# Design review: an antibody Fv against LexA

The target was the SOS-response repressor and protease LexA from Streptomycetaceae, possibly a single domain of it: MTPGELVRRRREELGWSQSRLAQAAGTGQALISRIEQGRVSPTVQMLTRLADAMHAQLSLSFSPR

The starting Fv was: VH: QVQLVQSGAEVKKPGSSVKVSCKASGGSFNKATISWVRQAPGQGLEWMGWIIPKDGFTNYAQKFQGRVIITADESSNTAYMELNSLKSEDTAVYYCAKIQYIASLTPNGFKEDITDIWGQGTMVTVSS VL: DIVLTQTPLSLPVSLGDQASISCRSSQSSDSSSFYRNQHWYLQKPGQSPKLLIYKVSNRASGVPDRFSGSGSGTDFTLKISRVEAEDLGVYFCSQDYKGGQYTFGAGTKLELK

Predicted structure:
């Protein structure tokens, strides 16, 4: 699952518009649309902001070899 | 371990209102969603609505729109469900549930996970 | 308004049997969203409901591997490979859809014959 698919699935689960998510995350609806379409890859910081706005826990780690 | 403790059973007359509380014990709501689900005696589950306690955002089932009010007080870790204009068919056990969404990065991309914790239920009886 | 139709409504079994429960959604598949938020809950006698399977096929924490979920489009199935006494109770399918709405099926009572 790509970051864009993750963002869209969680947003739709909440019943939020892209504009509602953009407002909650302090960004623009156009950026949300591009992220969801896979036209722009979010930074880790942006993905964290989106997860926090959508009341989701984001878990990232480095696994040892 | 977080537990959800609900308020006690209530007996109500038709036309009145009931407000059921749901308190997190041993933790907080954090960034979870609190759902309200009812079950009439011998019947199935019926979703009523949910709230995100952190920002107060709510979503109501269409059947209950205009009769149900779901609120939360984050400072007390308590959510509330108020049902107005009670009828005998509103006799049911009312449950709250804390639903947490988790996204984890795996070698194959992101994985979603959901966890749930339910209150013990609150019996509301509507009779004359 | 999504309707979930569960079959059967009552499923009498002997311990050790395989059990299969079906759930059909009135909501047509929306291939543009690829949204698969179909879940299964178990309510044991005298208890609150508890999540069993989430997002079609994922077992919740602590759920034994004798439980499996599958499905596609509008048709979903819960299977129990070998029924044990602790599996008795009422199984509810559920689904959420865009707009933040949530619904339950009528339930399937798994009981000893």
């Amino acid at each position: 699952m790509t970051p864009g698919e993750l963002v869209r699935r969680r947003r739709e689960e909440l019943g939020w518009s892209q504009s509602r998510l953009a407002q909650a995350a302090g960004t623009g609806q156009a950026l949300i649309s591009r992220i969801e379409q896979g036209r722009v890859s979010p930074t880790v910081q942006m993905l964290t902001r989106l997860a926090d706005a959508m009341h989701a826990q984001l878990s990232l780690s480095f696994s040892p070899r | 371990q977080v537990q959800l403790v609900q308020s006690g059973a209530e007996v109500k007359k038709p036309g009145s209102s009931v407000k059921v509380s749901c308190k997190a014990s041993g933790g907080s709501f954090n960034k979870a969603t609190i759902s309200w689900v009812r079950q009439a005696p011998g019947q199935g589950l019926e979703w009523m609505g949910w709230i995100i306690p952190k920002d107060g955002f709510t979503n109501y089932a269409q059947k209950f729109q205009g009769r149900v009010i779901i609120t939360a007080d984050e400072s007390s870790n308590t959510a509330y469900m108020e049902l107005n204009s009670l009828k005998s068919e509103d006799t049911a056990v009312y449950y709250c549930a804390k639903i947490q969404y988790i996204a984890s990065l795996t070698p194959n991309g992101f994985k979603e996970d959901i966890t749930d914790i339910w209150g013990q239920g609150t019996m509301v009886t509507v009779s004359s | 308004d999504i309707v979930l139709t569960q079959t059967p409504l009552s499923l009498p079994v002997s311990l050790g049997d395989q059990a299969s429960i079906s759930c059909r959604s009135s909501q047509s598949s929306d291939s543009s969203s690829f949204y698969r938020n179909q879940h299964w809950y178990l309510q044991k006698p005298g208890q609150s409901p508890k999540l069993l399977i989430y997002k079609v096929s994922n077992r919740a924490s602590g759920v034994p591997d004798r439980f499996s979920g599958s499905g596609s489009g509008t048709d979903f199935t819960l299977k129990i490979s070998r029924v044990e006494a602790e599996d008795l109770g009422v199984y509810f399918c559920s689904q959420d859809y865009k707009g933040g709405q949530y619904t339950f099926g009528a339930g399937t009572k798994l009981e000893l014959k």

The site combined a target strand, a neighbouring hydrophobic surface and a polar rim. Heavy-chain CDR3 paired its backbone with target Gln57 and Ser59 and reached target Leu6, Leu47 and Leu60. Heavy-chain CDR1 and CDR2 gathered around target His55, while the light chain met target Glu13.

Numbering is sequential along each chain, without an antibody scheme. All structures and binding effects here were computed and would need confirming by experiment.

## Heavy-chain p.Ile52Val/p.Ala103Phe and light-chain p.Asn37Ser

On this prediction, heavy-chain p.Ile52Val/p.Ala103Phe with light-chain p.Asn37Ser would leave binding about the same. The alanine had touched target Leu6; phenylalanine also reached target Arg10, Ala51, Met54, Ala56 and Leu58. Valine stayed against target His55, while serine kept the hydrogen bond to target Glu13 but lost the packing. Gains and losses may have cancelled. The starting Fv remained the working design.

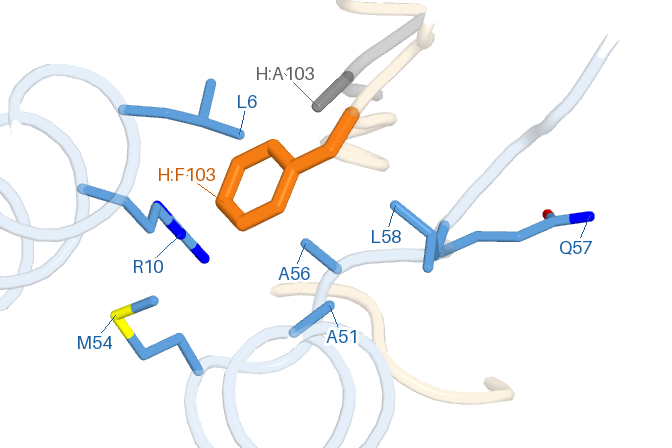
Heavy-chain p.Ala103Phe, with the old side chain gray, the new one orange, and target residues including Leu6, Arg10 and Met54 blue. Dashes in these pictures mark polar contacts in a single prediction; the text follows the consensus of the predictions, so the two can differ.

## Light-chain p.Asp96Glu/p.Gly99Trp

With light-chain p.Asp96Glu/p.Gly99Trp, the candidate was predicted to grip the target worse. The aspartate had sat near target Glu13, a like charge, and the glycine had grazed target Glu12 and Gly15. No reliable pose emerged, but glutamate retained the negative charge and tryptophan may have crowded the rim.

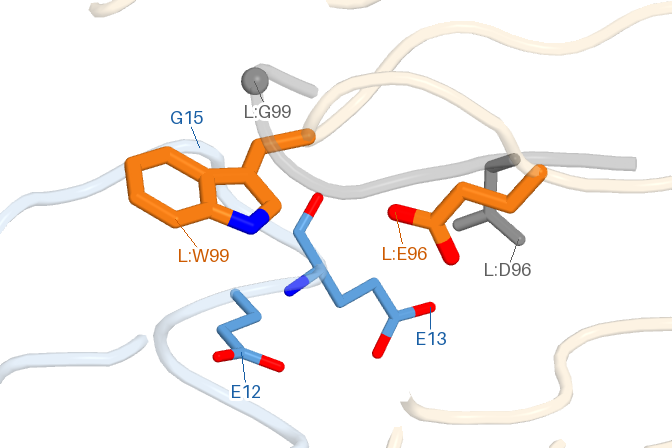
Light-chain p.Asp96Glu/p.Gly99Trp with target Glu12, Glu13 and Gly15.

## Heavy-chain p.Phe57Asn/p.Tyr101Met/p.Phe110Leu

Following heavy-chain p.Phe57Asn/p.Tyr101Met/p.Phe110Leu, the target was expected to be bound far worse than by the working design. Heavy-chain Phe57 had rested on target Trp16, the tyrosine on target Arg10, Glu13 and Ala56, and heavy-chain Phe110 on the hydrophobic surface. Losing three rings plausibly removed too much packing, although the complex could not be placed confidently.

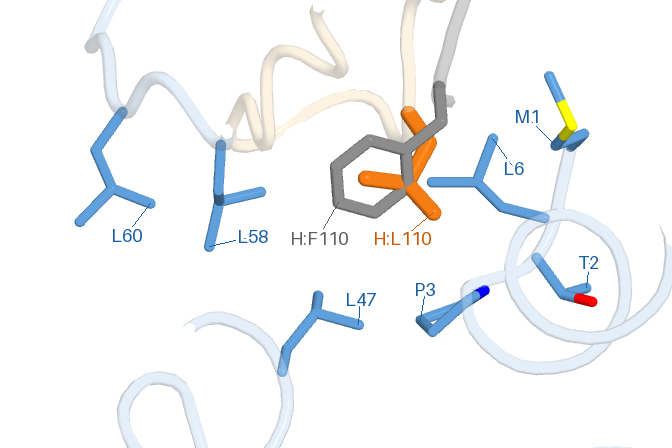
Heavy-chain p.Phe110Leu with target Pro3, Leu6, Leu47 and Leu60.

## Heavy-chain p.Ala103Ser/p.Gly109Ile

Per the model, heavy-chain p.Ala103Ser/p.Gly109Ile probably impaired recognition severely. The new contacts were uncertain. Serine put a hydroxyl where alanine had met target Leu6, and isoleucine may have restricted the loop where flexible glycine had skimmed target Met1. Either could have been responsible.

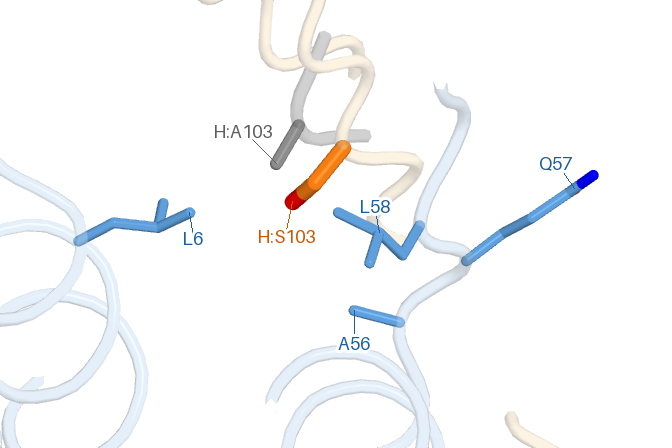
Heavy-chain p.Ala103Ser with target Leu6, Ala56, Gln57 and Leu58.

## Heavy-chain p.Phe57Leu

On this prediction, heavy-chain p.Phe57Leu alone would weaken binding. Phenylalanine had lain against target Trp16, whereas the leucine candidate had no dependable pose. Since leucine is also hydrophobic, the result suggested that the ring's flat shape or reach mattered.

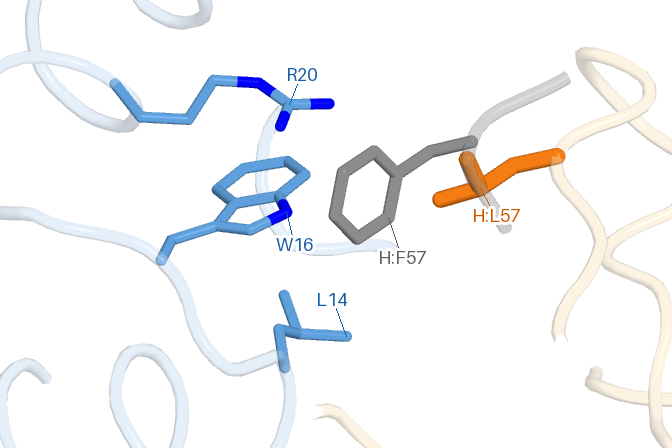
Heavy-chain p.Phe57Leu with target Leu14, Trp16 and Arg20.

## Heavy-chain p.Tyr101Ser/p.Phe110Met

With heavy-chain p.Tyr101Ser/p.Phe110Met, the modelled grip was worse. The binding geometry was unresolved. Serine was probably too small to replace tyrosine against target Arg10 and Ala56, and flexible methionine may have covered target Pro3 and the nearby leucines less well than a ring.

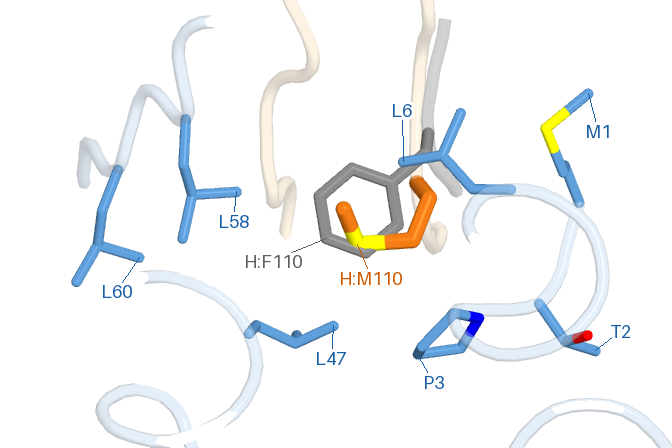
Heavy-chain p.Phe110Met with target Pro3, Leu6, Leu47 and Leu60.

## Heavy-chain p.Lys31Asn/p.Ile52Thr

Following heavy-chain p.Lys31Asn/p.Ile52Thr, the target was predicted to be bound better, and this candidate became the working design. Asparagine traded lysine's salt bridge with target Asp52 for a hydrogen bond to the target Ala56 backbone, and both new residues stayed against target His55. Heavy-chain Lys54 took over the bridge, and heavy-chain Asn59 bonded to the target Leu14 backbone. Compact polar residues may have let the loops settle, though neither substitution was tested alone.

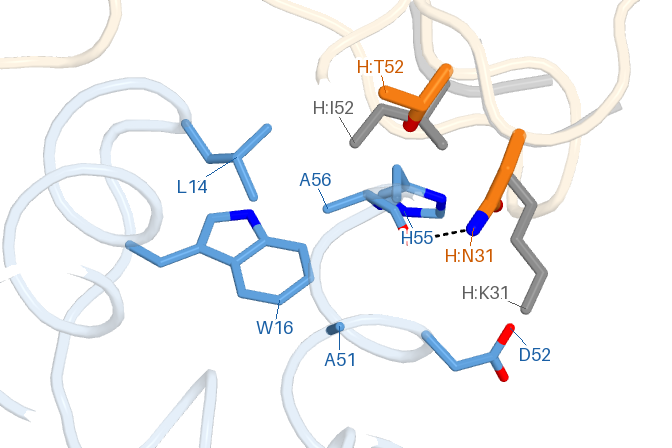
Heavy-chain p.Lys31Asn/p.Ile52Thr with target Asp52, His55 and Ala56.

## Heavy-chain p.Phe57Ser/p.Phe110Tyr

Per the model, heavy-chain p.Phe57Ser/p.Phe110Tyr probably damaged recognition badly. Serine removed a ring that by then contacted target Trp16 and Arg20, and tyrosine added a hydroxyl at a position facing the target's leucines, where burying it could be costly. Without a trustworthy structure, both explanations remained tentative.

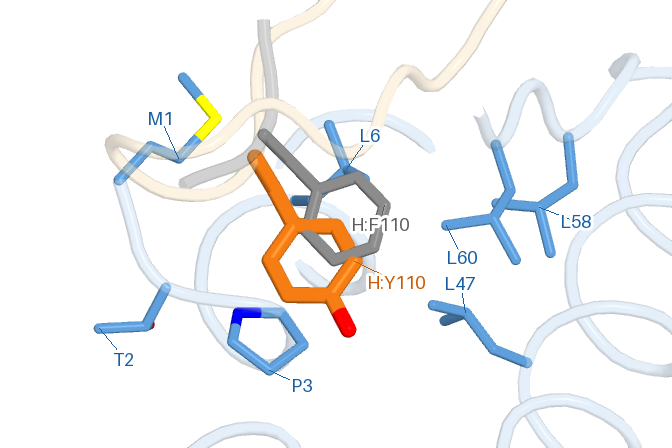
Heavy-chain p.Phe110Tyr with target Pro3, Leu6, Leu47 and Leu60.

## Heavy-chain p.Thr33Pro

On this prediction, heavy-chain p.Thr33Pro would make binding weaker. Both residues only brushed the target, but the recently gained polar contacts of heavy-chain Asn31, Lys54 and Asn59 disappeared. Proline, which constrains the backbone and lacks an amide hydrogen, may have displaced the surrounding loops.

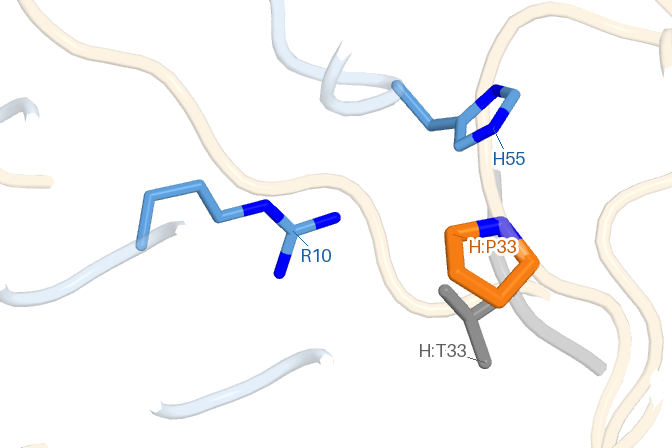
Heavy-chain p.Thr33Pro with target Arg10 and His55.

## Heavy-chain p.Ala103Phe and light-chain p.Ser31Asp

With heavy-chain p.Ala103Phe and light-chain p.Ser31Asp, the computed grip improved, and both were carried forward. Phenylalanine again extended beyond target Leu6 to Arg10, Ala51, Met54, Ala56 and Leu58, preserving the strand pairing. Light-chain position 31 made no lasting contact before or after. Filling hydrophobic space was therefore the likelier explanation, but the ring was never tested alone and had brought no net gain with its earlier partners.

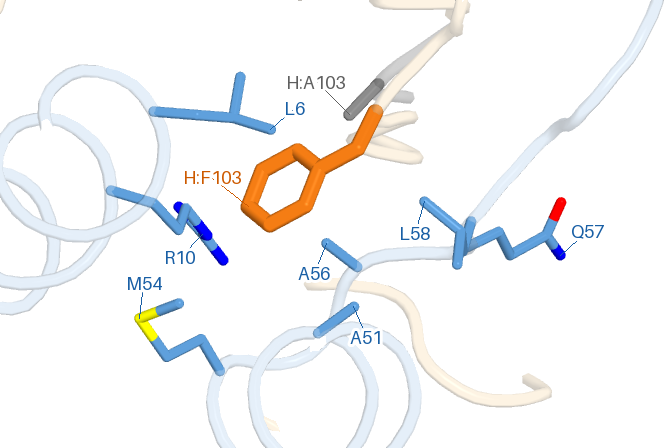
Heavy-chain p.Ala103Phe with target Leu6, Arg10, Ala51, Met54 and Leu58.

## Light-chain p.Ser33Ile/p.Asn37Arg

Following light-chain p.Ser33Ile/p.Asn37Arg, the target was expected to be held far less well than by the working design. Serine had hydrogen-bonded to target Glu12 and asparagine to target Glu13. Isoleucine made no stable contact, and arginine formed a salt bridge with target Glu12. That charge pair apparently could not replace the short polar contacts and the lost packing of light-chain Phe34 on the same glutamate.

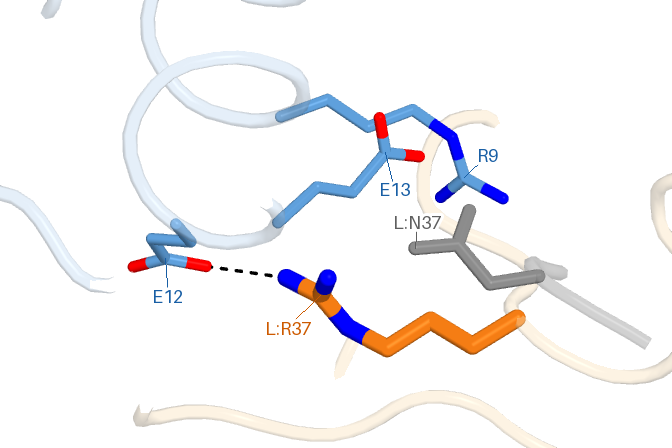
Light-chain p.Asn37Arg with target Arg9, Glu12 and Glu13.

## Heavy-chain p.Asp55Tyr

Per the model, heavy-chain p.Asp55Tyr probably impaired recognition greatly. Aspartate had formed a salt bridge with target Arg20 and a hydrogen bond to target His55. Tyrosine could not be positioned with confidence, but a bulky neutral ring seemed a poor replacement for a small acid there.

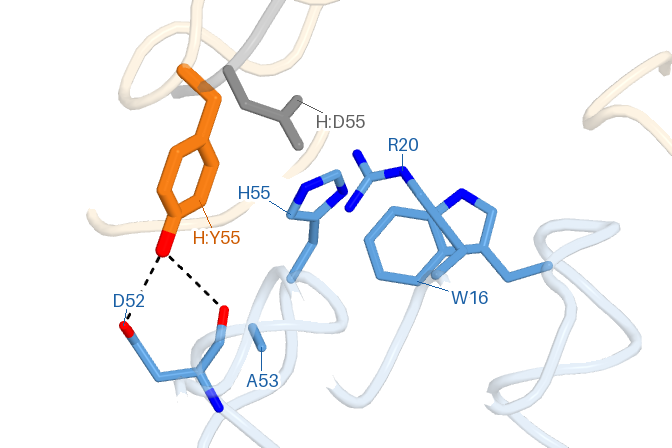
Heavy-chain p.Asp55Tyr with target Trp16, Arg20 and His55.

## Heavy-chain p.Leu105Ile

On this prediction, heavy-chain p.Leu105Ile would strengthen binding, and it joined the working design. Leucine had touched target Leu60 and paired with the target Ser59 backbone. Isoleucine kept both contacts, reached target Leu47 and Leu58, and added a backbone hydrogen bond with target Ser61. Beta-branched residues favor extended conformations, which may explain the longer pairing.

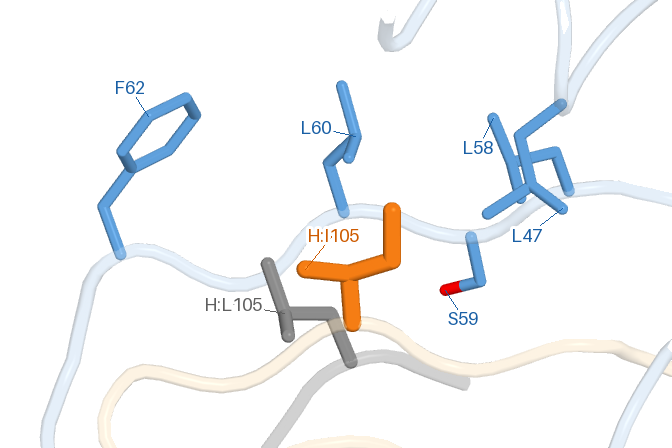
Heavy-chain p.Leu105Ile with target Leu47, Leu58, Ser59 and Leu60.

## Heavy-chain p.Asp55Tyr in the Ile105 background

With heavy-chain p.Asp55Tyr, the updated design was predicted to grip far worse. This time tyrosine could be placed, exchanging aspartate's hydrogen bond to target His55 for bonds to target Asp52. Heavy-chain Asn31 lost hydrogen bonds to target His55 and the target Asp52 backbone, and heavy-chain Trp50 left target Leu14. The ring seemed to fit at its neighbours' expense.

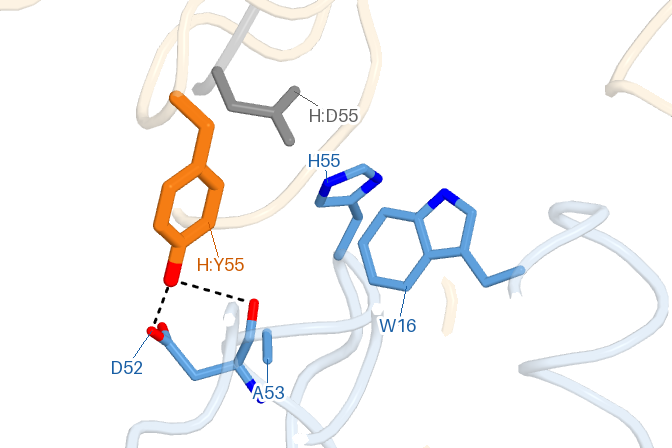
Heavy-chain p.Asp55Tyr with target Trp16, Asp52 and His55.

## Heavy-chain p.Lys111Ser

Following heavy-chain p.Lys111Ser, the target was predicted to be bound worse than by the working design. Lysine had only grazed target Met1, Leu6 and Arg65, and serine still grazed the first two. The cost may have been indirect, since neighbouring heavy-chain Glu112 lost its packing against target Met1 and Arg9.

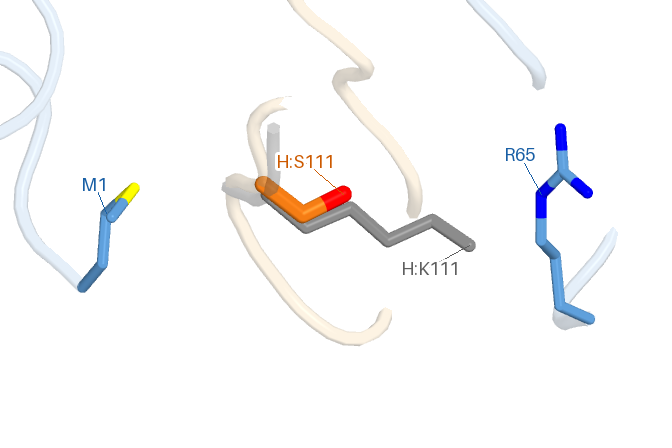
Heavy-chain p.Lys111Ser with target Met1 and Arg65.

## Heavy-chain p.Lys54Val/p.Asp55Lys

Per the model, heavy-chain p.Lys54Val/p.Asp55Lys probably reduced recognition sharply. Valine gave up the salt bridge with target Asp52, and the new lysine scarcely reached target His55, to which aspartate had hydrogen-bonded. Heavy-chain Asn31 and Trp50 lost the same contacts as with tyrosine, suggesting that the aspartate helped organize this region.

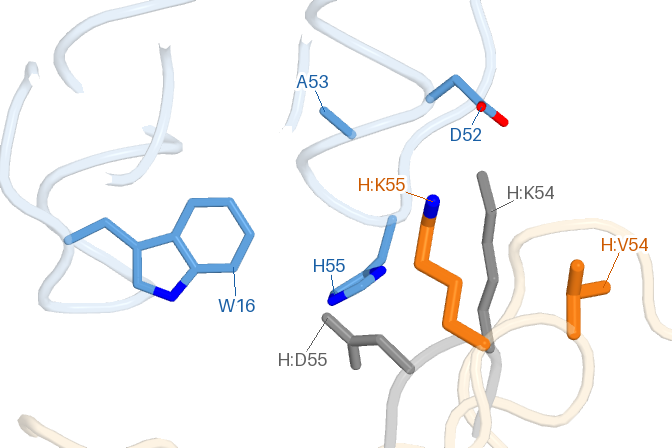
Heavy-chain p.Lys54Val/p.Asp55Lys with target Asp52, Ala53 and His55.

## Heavy-chain p.Ile102Phe/p.Lys111Ser and light-chain p.Asn37Ser

With heavy-chain p.Ile102Phe/p.Lys111Ser and light-chain p.Asn37Ser, the modelled grip was better, and all three were kept. Phenylalanine lay against target Gln57, which isoleucine had hardly touched. Light-chain Ser37 preserved the hydrogen bond and packing with target Glu13, while heavy-chain Ser111 stayed peripheral. The ring was a plausible contributor, especially as p.Lys111Ser alone had been unfavorable, but no candidate isolated it.

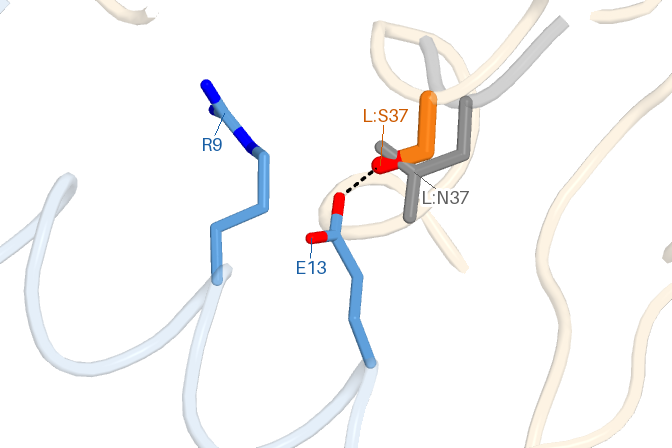
Light-chain p.Asn37Ser with target Arg9 and Glu13.

## Heavy-chain p.Thr52Lys/p.Gln100Arg

On this prediction, heavy-chain p.Thr52Lys/p.Gln100Arg would make binding far weaker. Lysine lost threonine's hydrogen bond to target His55 and brought positive charge near target Arg10. Arginine kept glutamine's hydrogen bond to target Gln57 but not its packing. The salt bridge from heavy-chain Asp55 to target Arg20 also disappeared. Repulsion and crowding were both plausible, and neither substitution was kept.

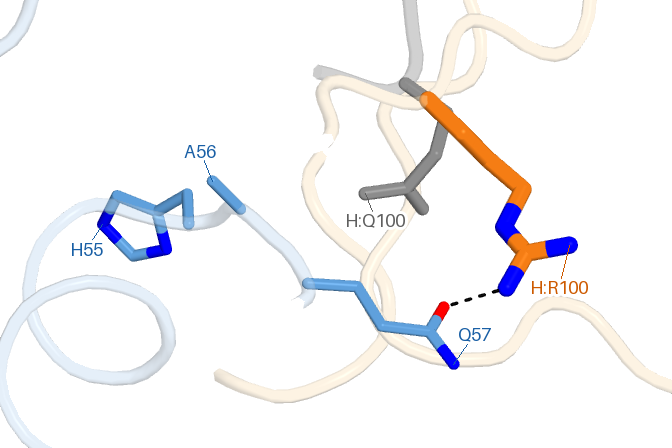
Heavy-chain p.Gln100Arg with target His55, Ala56 and Gln57.

## The resulting design

The best design carried heavy-chain p.Lys31Asn/p.Ile52Thr/p.Ile102Phe/p.Ala103Phe/p.Leu105Ile/p.Lys111Ser and light-chain p.Ser31Asp/p.Asn37Ser. It was predicted to bind far better than the starting Fv, with a confidently modelled interface.

Its sequence was: VH: QVQLVQSGAEVKKPGSSVKVSCKASGGSFNNATISWVRQAPGQGLEWMGWITPKDGFTNYAQKFQGRVIITADESSNTAYMELNSLKSEDTAVYYCAKIQYFFSITPNGFSEDITDIWGQGTMVTVSS VL: DIVLTQTPLSLPVSLGDQASISCRSSQSSDDSSFYRSQHWYLQKPGQSPKLLIYKVSNRASGVPDRFSGSGSGTDFTLKISRVEAEDLGVYFCSQDYKGGQYTFGAGTKLELK

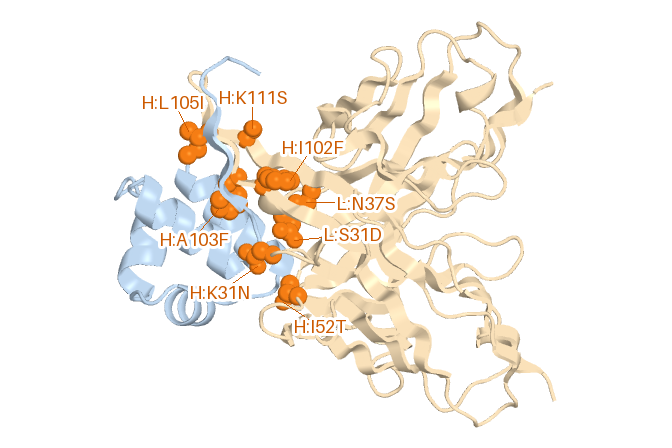
The whole final complex, with the target pale blue, the binder pale orange and side chains that differ from the start as orange spheres.

## What the predictions favored

The predictions favored a heavy-chain CDR3 paired with the target strand at Gln57, Ser59 and Ser61, with large side chains covering the adjacent surface. Heavy-chain Tyr101, Phe103, Ile105 and Phe110 carried that packing, with Phe102 alongside. Only the beta-branched Ile105 had its benefit isolated; support for these rings came from combined substitutions.

Around target His55, the preferred residues were compact and polar: heavy-chain Asn31, Thr52 and especially Asp55, which could also pair with target Arg20. Target Trp16 was better served by an aromatic ring at heavy-chain position 57, and target Glu12 and Glu13 by short hydrogen-bonding residues at light-chain positions 33 and 37.

The predictions argued against proline at heavy-chain position 33, bulky or positive replacements at heavy-chain positions 52 and 55, and combinations that stripped interface rings or added hydroxyls facing the target's leucines. A new salt bridge or hydrogen bond was no guarantee of better predicted binding when neighbouring contacts were lost with it.